# Designing a minibinder for nicotinamide-nucleotide adenylyltransferase

The target is nicotinamide-nucleotide adenylyltransferase from Euryarchaeota.

Target sequence: MSRGLFIGRFQPFHNGHYNAIKDILKMEDEVIICVASSQLSYTISNPFSSGERIEMILRSIKEMRDRVIILSTPNIESNSLWVENIIDTFPSFDKVYTNNTLVRLLWEKRGYKVSEVKFHQKNDFNGTLIRELISLDKKWENLVPVETRKYIQEIGGEKRIKDIVKIEEKLRDGAV

Starting binder sequence: QESIFIEAWNVIYEVRENNPDMDLAELKKKIRKAKRKLIKKFKKEGVSDEDLEAVERLFDRGERIIEDDEDQ

Computed backbone of the complex, before any changes:
Amino acid sequence: MSRGLFIGRFQPFHNGHYNAIKDILKMEDEVIICVASSQLSYTISNPFSSGERIEMILRSIKEMRDRVIILSTPNIESNSLWVENIIDTFPSFDKVYTNNTLVRLLWEKRGYKVSEVKFHQKNDFNGTLIRELISLDKKWENLVPVETRKYIQEIGGEKRIKDIVKIEEKLRDGAV
Amino acid sequence: QESIFIEAWNVIYEVRENNPDMDLAELKKKIRKAKRKLIKKFKKEGVSDEDLEAVERLFDRGERIIEDDEDQ
């Protein structure tokens, strides 16, 4: 049985992430979805809590759920301790899937095979697009799975993001 | 509409991906050139001033993301 590790922030979970998981499961029996930066919420870059991000994923992957393990990891100042903590606290995995150059280096130094996720190199980049569209009151709903959209609307996520942006704009204007 | 915002964002992404060895200053110049070309196209297509302004904000955000990657 093979198991991959897929690391992302999922802010929010989106179609690029969903398609990456499907592609990984063509090559692996199972995948651990690692929700990174699990301690961050209610900021422009990280508006959703880890529990909310896990919920988006769970609701969106129903047909693959028995092949997916969802875990989270906080940021740790030392990159080597971050890697060590994952190795110690996660179930075993054979291969890491990431498009982040630093993450690739960290895991390769520990002897893991690392693969890029084709056509999804912009996953964090697309998360930023979705957050910007929400803040600009432009259509974003087709960029995420239907169940992720429903959940974001259920928790008032659009208003949350707009409010956070307004707060930060006021702080920036006040500083200048 | 949503299709112009996706198009704009993909242009930013493609400029970065097609020029991995380019220094930051040249990359930003290329992104700004792509922005001007796309804004001109959208104006000809009748895109509203409000939506054009939103496209400009997306390019500005994309530039900052690339800048942050370089500083890491």
């Amino acid at each position: 049985m093979s198991r991959g590790l897929f690391i992302g922030r999922f802010q929010p979970f989106h179609n690029g992430h969903y398609n990456a998981i499907k592609d990984i499961l063509k090559m692996e029996d199972e995948v651990i979805i690692c929700v990174a930066s699990s301690q961050l919420s209610y900021t422009i870059s990280n508006p959703f809590s880890s529990g909310e991000r896990i919920e988006m994923i769970l609701r969106s992957i129903k047909e693959m759920r028995d092949r997916v393990i969802i875990l989270s990891t906080p940021n740790i100042e030392s990159n080597s301790l971050w890697v060590e903590n994952i190795i110690d606290t996660f179930p075993s995995f054979d291969k890491v899937y990431t498009n982040n150059t630093l993450v690739r280096l960290l895991w390769e130094k520990r002897g893991y095979k690392v693969s890029e996720v084709k056509f999804h190199q912009k996953n964090d980049f697309n998360g930023t697009l979705i957050r910007e569209l929400i803040s600009l009151d432009k259509k974003w709903e087709n960029l995420v799975p239907v169940e992720t959209r429903k959940y974001i609307q259920e928790i008032g996520g659009e208003k949350r993001i707009k409010d956070i942006v307004k707060i930060e704009e006021k702080l920036r204007d006040g500083a200048v | 509409q949503e299709s112009i915002f996706i198009e704009a964002w993909n242009v930013i992404y493609e400029v970065r991906e097609n020029n991995p060895d380019m220094d930051l200053a040249e990359l930003k110049k290329k992104i700004r050139k792509a922005k001007r070309k796309l804004i001109k196209k959208f104006k000809k297509e009748g895109v509203s001033d409000e939506d054009l302004e939103a496209v400009e904000r997306l390019f500005d955000r994309g530039e900052r993301i690339i800048e942050d990657d370089e500083d890491q």

All structures and binding effects described here are computed predictions rather than measurements.

## Helix 3 and the target's charged residues

Step 1 changes the binder's Ala54 to Phe, Arg61 to Gln and Ile65 to Leu. Ala54 rests against the target's Lys138, Arg61 forms a salt bridge with Glu132, and Ile65 contacts Thr128. With this variant, the binder is predicted to hold the target far more loosely, and the changes are dropped. No reliable binding geometry emerges. Crowding by the phenyl ring or loss of the salt bridge could be responsible, but the effects cannot be separated.

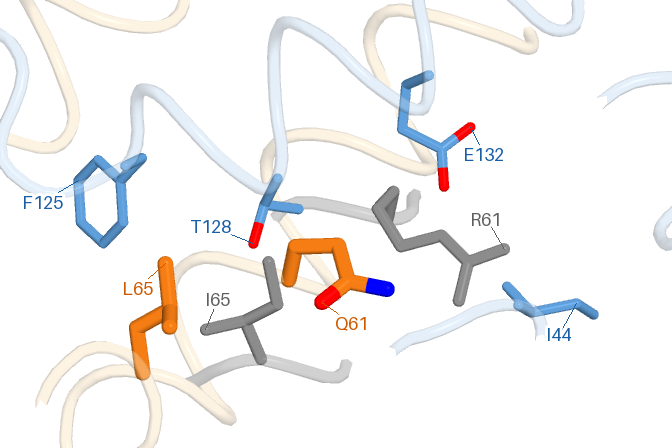
Arg61 to Gln and Ile65 to Leu near the target's Phe125, Thr128 and Glu132, with old side chains gray, new ones orange and target residues blue. Here and below, any dashes link polar atoms that lie close in one sampled model; the text goes by what most predictions agree on, which may be fewer bonds.

Step 2 changes Arg57 to Asp. The arginine lies against the target's Leu136 and pairs with Glu169. A first look at the prediction suggests that this hurts binding, so the starting design remains the current lead. The model cannot place the variant with confidence. Aspartate probably offers Leu136 too little surface while bringing negative charge toward an acidic region.

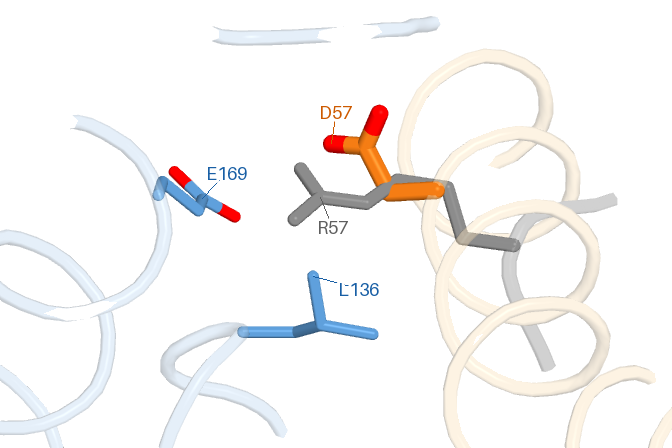
Arg57 to Asp, with the target's Leu136 and Glu169.

## Helix 1 and the body of the binder

Step 3 changes Glu17, which only grazes the target's Gln121, to Gln. The modelled interaction is reinforced, and this variant becomes the current lead. Gln17 forms a hydrogen bond with Gln121. An amide can donate as well as accept hydrogen bonds and costs less to desolvate than a carboxylate, which may explain the gain.

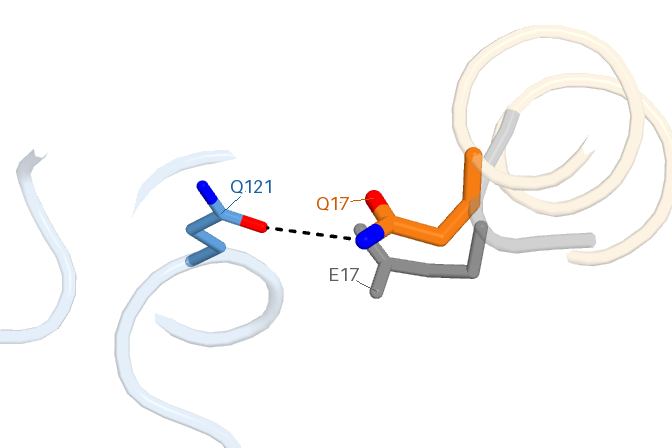
Glu17 to Gln, with the target's Gln121.

Step 4 changes Phe5 to Leu and Trp9 to Val. Phe5 sits against the target's Leu133 and Lys138. Trp9 covers Phe125, Thr128 and Leu129 and hydrogen-bonds to the Phe125 backbone. Once these changes are made, predicted binding is far looser, and neither is kept. The complex has no dependable structure. Both replacements are hydrophobic, so the pair likely lacks the aromatic rings' size and shape, or the indole's hydrogen bond.

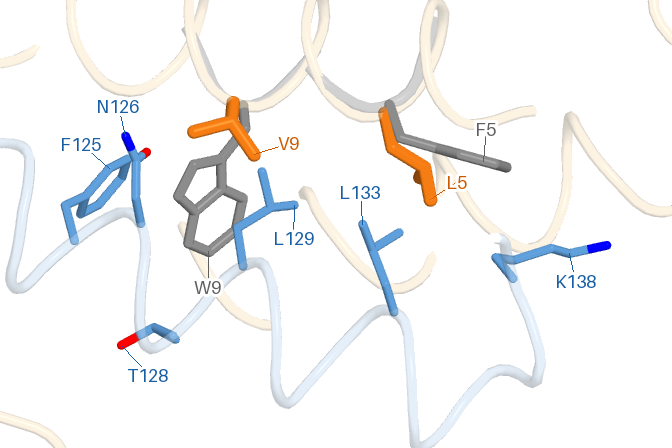
Trp9 to Val and Phe5 to Leu, laid onto the earlier design's pose beside the target's Phe125, Thr128, Leu129, Leu133 and Lys138.

Step 5 changes Ala25 to Glu, at a helix 2 position with no steady hold on the target. The change appears to hurt predicted binding badly and is discarded. Glu25 makes no lasting contact either, yet the binder shifts and its Ile6 leaves the target's Leu143. The contacts do not explain why, though an effect on the binder's own fold is possible.

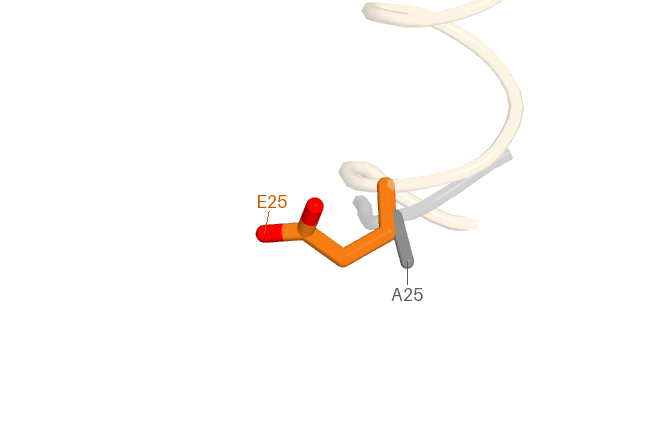
Ala25 to Glu, with no target residue close enough to be drawn.

## The N-terminus and the target's loop

Step 6 changes Gln1 to Asp and Ile6 to Val. Gln1 has no stable partner, while Ile6 touches the target's Leu143. These changes strengthen the computed interaction, and both enter the current lead. Asp1 brushes Lys139, and Val6 retains the Leu143 contact. The binder's Glu2 now nestles against Lys139 and Trp140 and gains a hydrogen bond to the Glu141 backbone. The pair may let the helix tip seat more closely, though neither change can be credited alone.

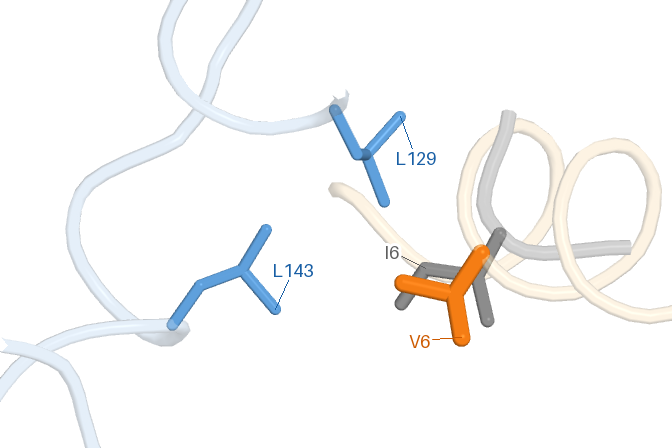
Ile6 to Val, with the target's Leu129 and Leu143.

Step 7 changes Glu2 to Ser and Tyr13 to Thr. Glu2 lies along the target's Lys139, Trp140, Asn142 and Leu143. It hydrogen-bonds to Asn142 and the Glu141 backbone, despite the like charge of Glu141. Tyr13 leans on Gln121, Lys122 and Phe125. The resulting binder is expected to bind far more loosely, so the current lead stands.

Ser2 keeps only a hydrogen bond to Asn142, and Thr13 loses steady contact. As the binder moves, Val6 meets Leu129, but Trp9 parts from Phe125 and Asn10 loses its hydrogen bond to Lys122. Shortening both side chains probably leaves helix 1 poorly anchored.

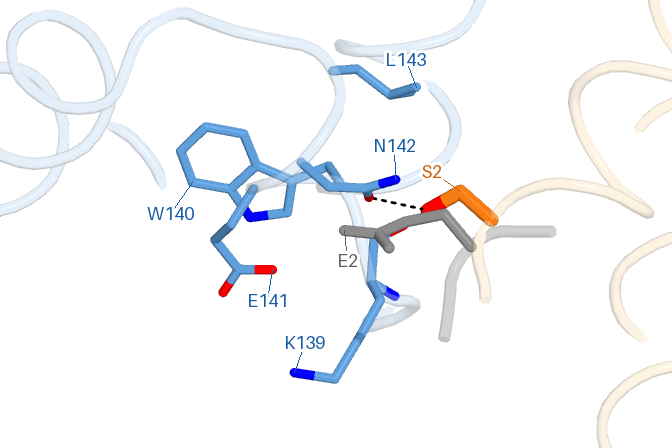
Glu2 to Ser, with the target's Lys139, Trp140, Glu141, Asn142 and Leu143.

Step 8 changes Glu2 to Asp and Arg57 to His. Glu2 holds the target's loop as before, while Arg57 in the current lead touches only Leu136. The pair looks neutral for predicted binding and is not carried forward. Asp2 has no steady contact, whereas His57 keeps Leu136 and adds a hydrogen bond to Glu132. Either the gain offsets the loss, or Glu2 matters less than its contacts suggest.

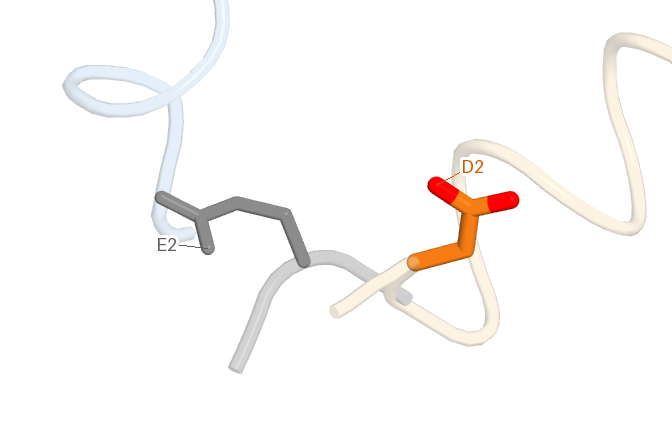
Glu2 to Asp, with the old binder laid onto the new pose and no target residue near enough to be drawn.

Step 9 changes Glu2 to Thr, Phe5 to Tyr and Trp9 to Ser. The original residues run from the target's loop across Leu133 to Phe125. The modelled interaction is severely undermined, and the variant is set aside. No convincing arrangement of the two proteins is found. Losing the indole is a plausible cause, although the shorter residue 2 and the new hydroxyl near Leu133 may contribute.

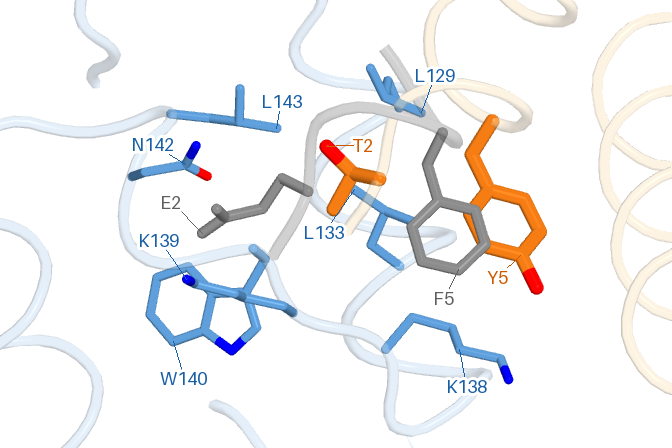
Glu2 to Thr and Phe5 to Tyr, with the target's Leu133, Lys138, Lys139, Trp140, Asn142 and Leu143.

Step 10 changes Glu2 to Lys, Asp51 to Trp and Ala54 to Val. Glu2 lies beside the target's Lys139, while Asp51 forms a salt bridge with Lys138 and Ala54 packs against that same lysine. With these in place, the binder is predicted to grip far more loosely, and none is retained. Its position on the target becomes uncertain. Removing two acids and adding a base probably suits this lysine-bearing loop poorly, and the added bulk may crowd it.

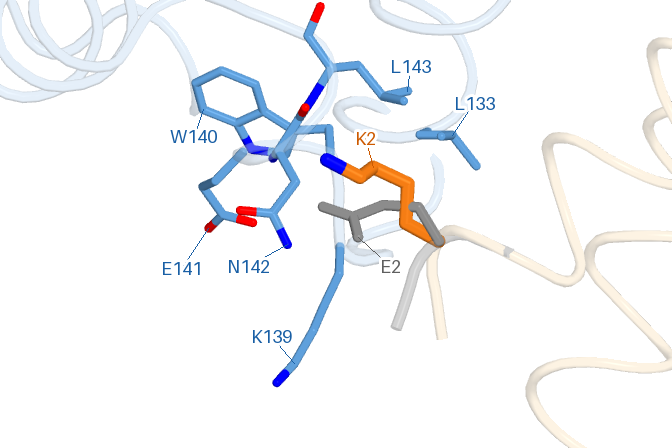
Glu2 to Lys, laid onto the earlier design's pose near the target's Lys139, Trp140, Glu141, Asn142 and Leu143.

Step 11 changes Glu2 to Met, Tyr13 to Asp and Arg57 to Leu. These residues contact the target's loop, the Phe125 region and Leu136, respectively. The prediction points to much weaker binding, and the current lead is unchanged.

Met2 preserves the packing without the hydrogen bonds, Leu57 stays on Leu136, and Asp13 disengages. The binder shifts, bringing its Arg61 to the target's Ser135 and Glu169 and its Asp69 to the target's Arg9. Meanwhile Val6 leaves Leu143 and Trp9 leaves Phe125. As in step 7, replacing Tyr13 accompanies a displaced Trp9, which suggests that the tyrosine steadies it, although Glu2 changes in both steps.

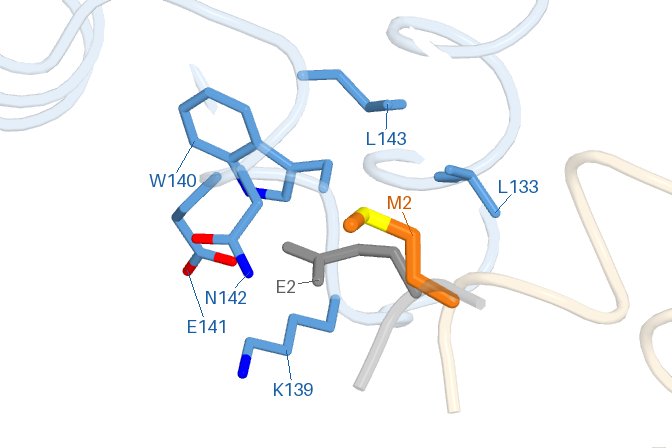
Glu2 to Met, with the target's Lys139, Trp140, Glu141, Asn142 and Leu143.

## The surface around Phe125, Leu129 and Lys138

Step 12 changes Asp51 to Tyr, Ala54 to Phe and Leu58 to Ala. Asp51 and Ala54 meet the target's Lys138, and Leu58 covers Leu129 and Glu132. The combination greatly weakens the computed interaction and is dropped. The model finds no trustworthy fit. A lost salt bridge, crowding at Lys138 and a gap over Leu129 are all possible causes.

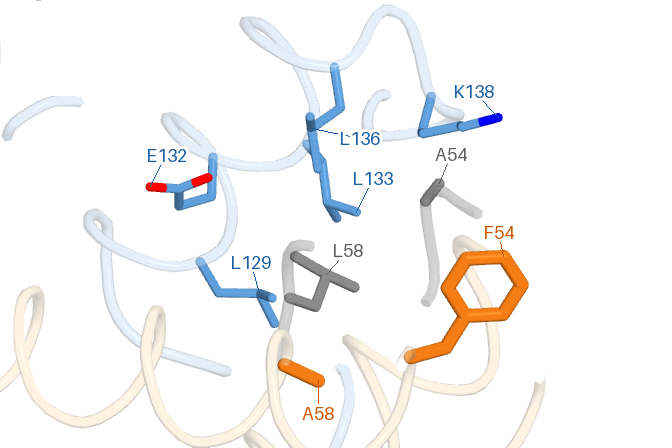
Leu58 to Ala and Ala54 to Phe, with the target's Leu129, Glu132, Leu133, Leu136 and Lys138.

Step 13 changes only Trp9 to Glu, at the position that spans the target's Phe125, Thr128 and Leu129. This variant is expected to bind far more loosely, so Trp9 stays. No well-defined complex is obtained. Glutamate cannot reproduce the indole's broad packing or donate its hydrogen bond, and it puts charge on a largely nonpolar patch. Loss of the indole would also fit the valine and serine variants.

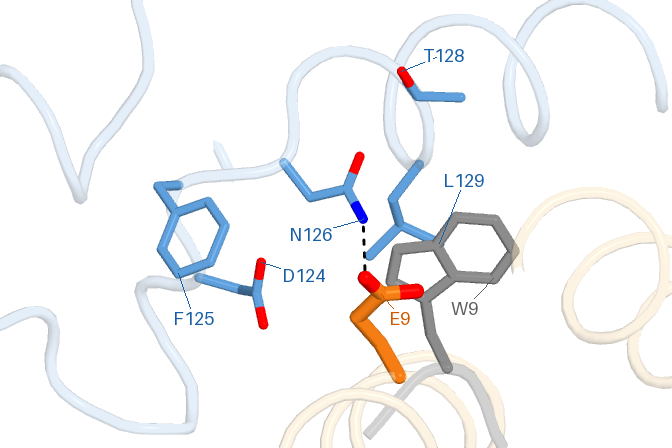
Trp9 to Glu, with the target's Asp124, Phe125, Asn126, Thr128 and Leu129.

Step 14 changes Asp51 to Asn, Leu58 to Ile and Ile65 to Leu. Asp51 pairs with the target's Lys138, Leu58 rests on Leu129 and Glu132, and Ile65 now only skims Phe125 and Thr128. Together they seem to hurt predicted binding and are not kept. Asn51 trades the salt bridge for a hydrogen bond, Ile58 makes only glancing contacts, and Leu65 drifts out of steady contact. These individually conservative changes probably add up to a looser fit.

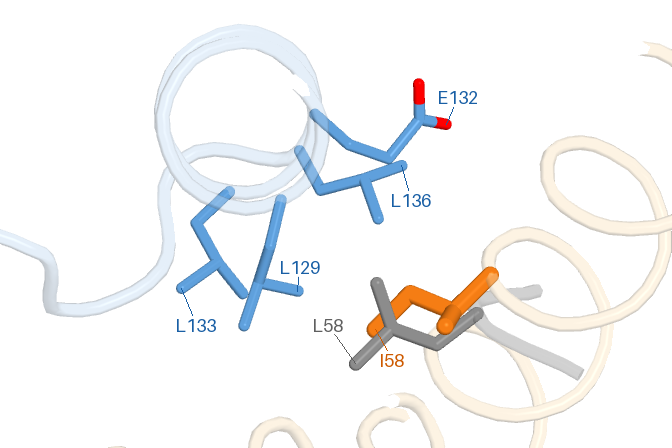
Leu58 to Ile, with the target's Leu129, Glu132, Leu133 and Leu136.

## The outer contacts of helix 3

Step 15 changes Glu50 to Ser, Arg61 to Leu and Glu70 to Ala. Glu50 forms a salt bridge with the target's Lys138. Arg61 forms one with Glu132 and also touches Thr128, while Glu70 has no regular partner. The modelled interaction is reinforced, and all three changes join the current lead.

Ser50 hydrogen-bonds to Lys138, Leu61 packs against Thr128 and Glu132, and Ala70 remains unengaged. Exposed salt bridges often contribute little, so less flexible side chains that preserve the contacts may serve better. The individual contributions are unresolved.

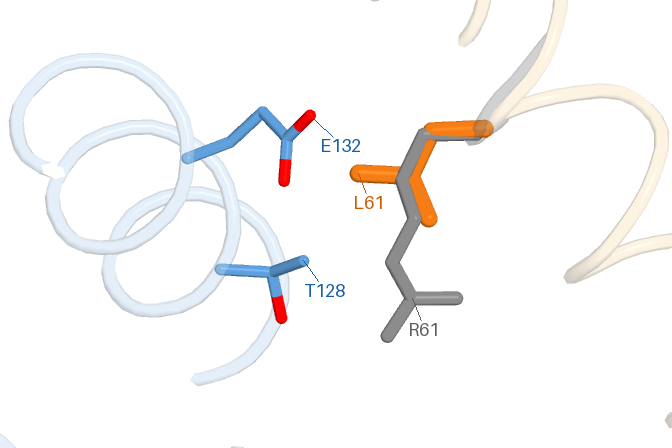
Arg61 to Leu, with the target's Thr128 and Glu132.

Step 16 changes Arg57, which rests on the target's Leu136, to His. With this change, the binder is predicted to bind about as before, and the arginine is retained. His57 also contacts Leu136, suggesting that packing here matters more than a full positive charge.

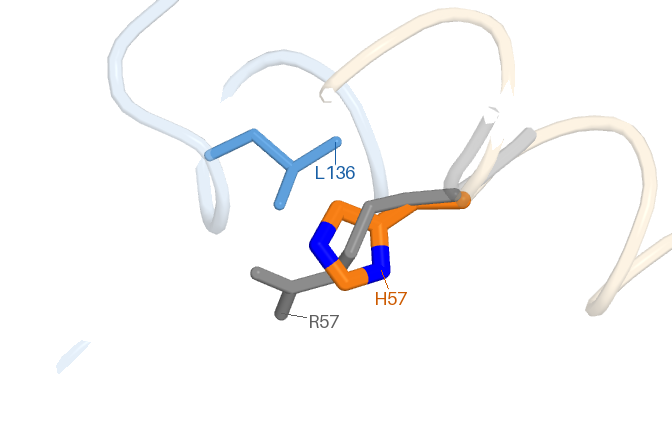
Arg57 to His, with the target's Leu136.

## What the target asks of a binder

The best design comes from step 15 and carries Gln1 to Asp, Ile6 to Val, Glu17 to Gln, Glu50 to Ser, Arg61 to Leu and Glu70 to Ala. Its interface is modelled confidently, and its predicted binding is far better than that of the starting design.

Final binder sequence: DESIFVEAWNVIYEVRQNNPDMDLAELKKKIRKAKRKLIKKFKKEGVSDSDLEAVERLFDLGERIIEDDADQ

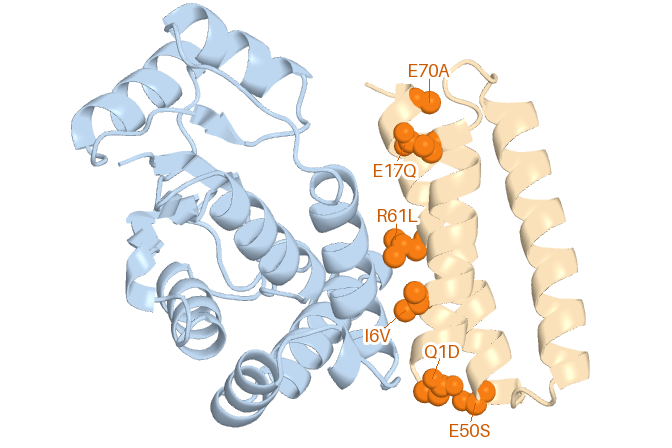
The whole final complex, with the target pale blue, the binder pale orange and side chains that differ from the start shown as orange spheres.

The predictions favor an aromatic face on binder helix 1. Trp9 has the clearest support, covering the target's Phe125, Thr128 and Leu129 while bonding to the backbone. Phe5 against Leu133 and Tyr13 against Phe125 flank it, though neither is tested alone. Around them, the favored design places a small hydrophobic residue at position 6, glutamate at 2 and amides at 10 and 17, although the Gln17 hydrogen bond does not persist in the final model.

On helix 3, the predictions favor an acid at position 51 and a small residue at 54 beside the target's Lys138, with leucine at 58 over Leu129. These preferences come from combined changes. Position 57 accepts arginine or histidine against Leu136, and positions 50 and 61 can do without salt bridges.

The predictions argue against removing the aromatics, adding bulk beside Lys138, or placing an acid at binder position 9, 25 or 57. Position 25 shows that even a residue outside the interface can matter greatly.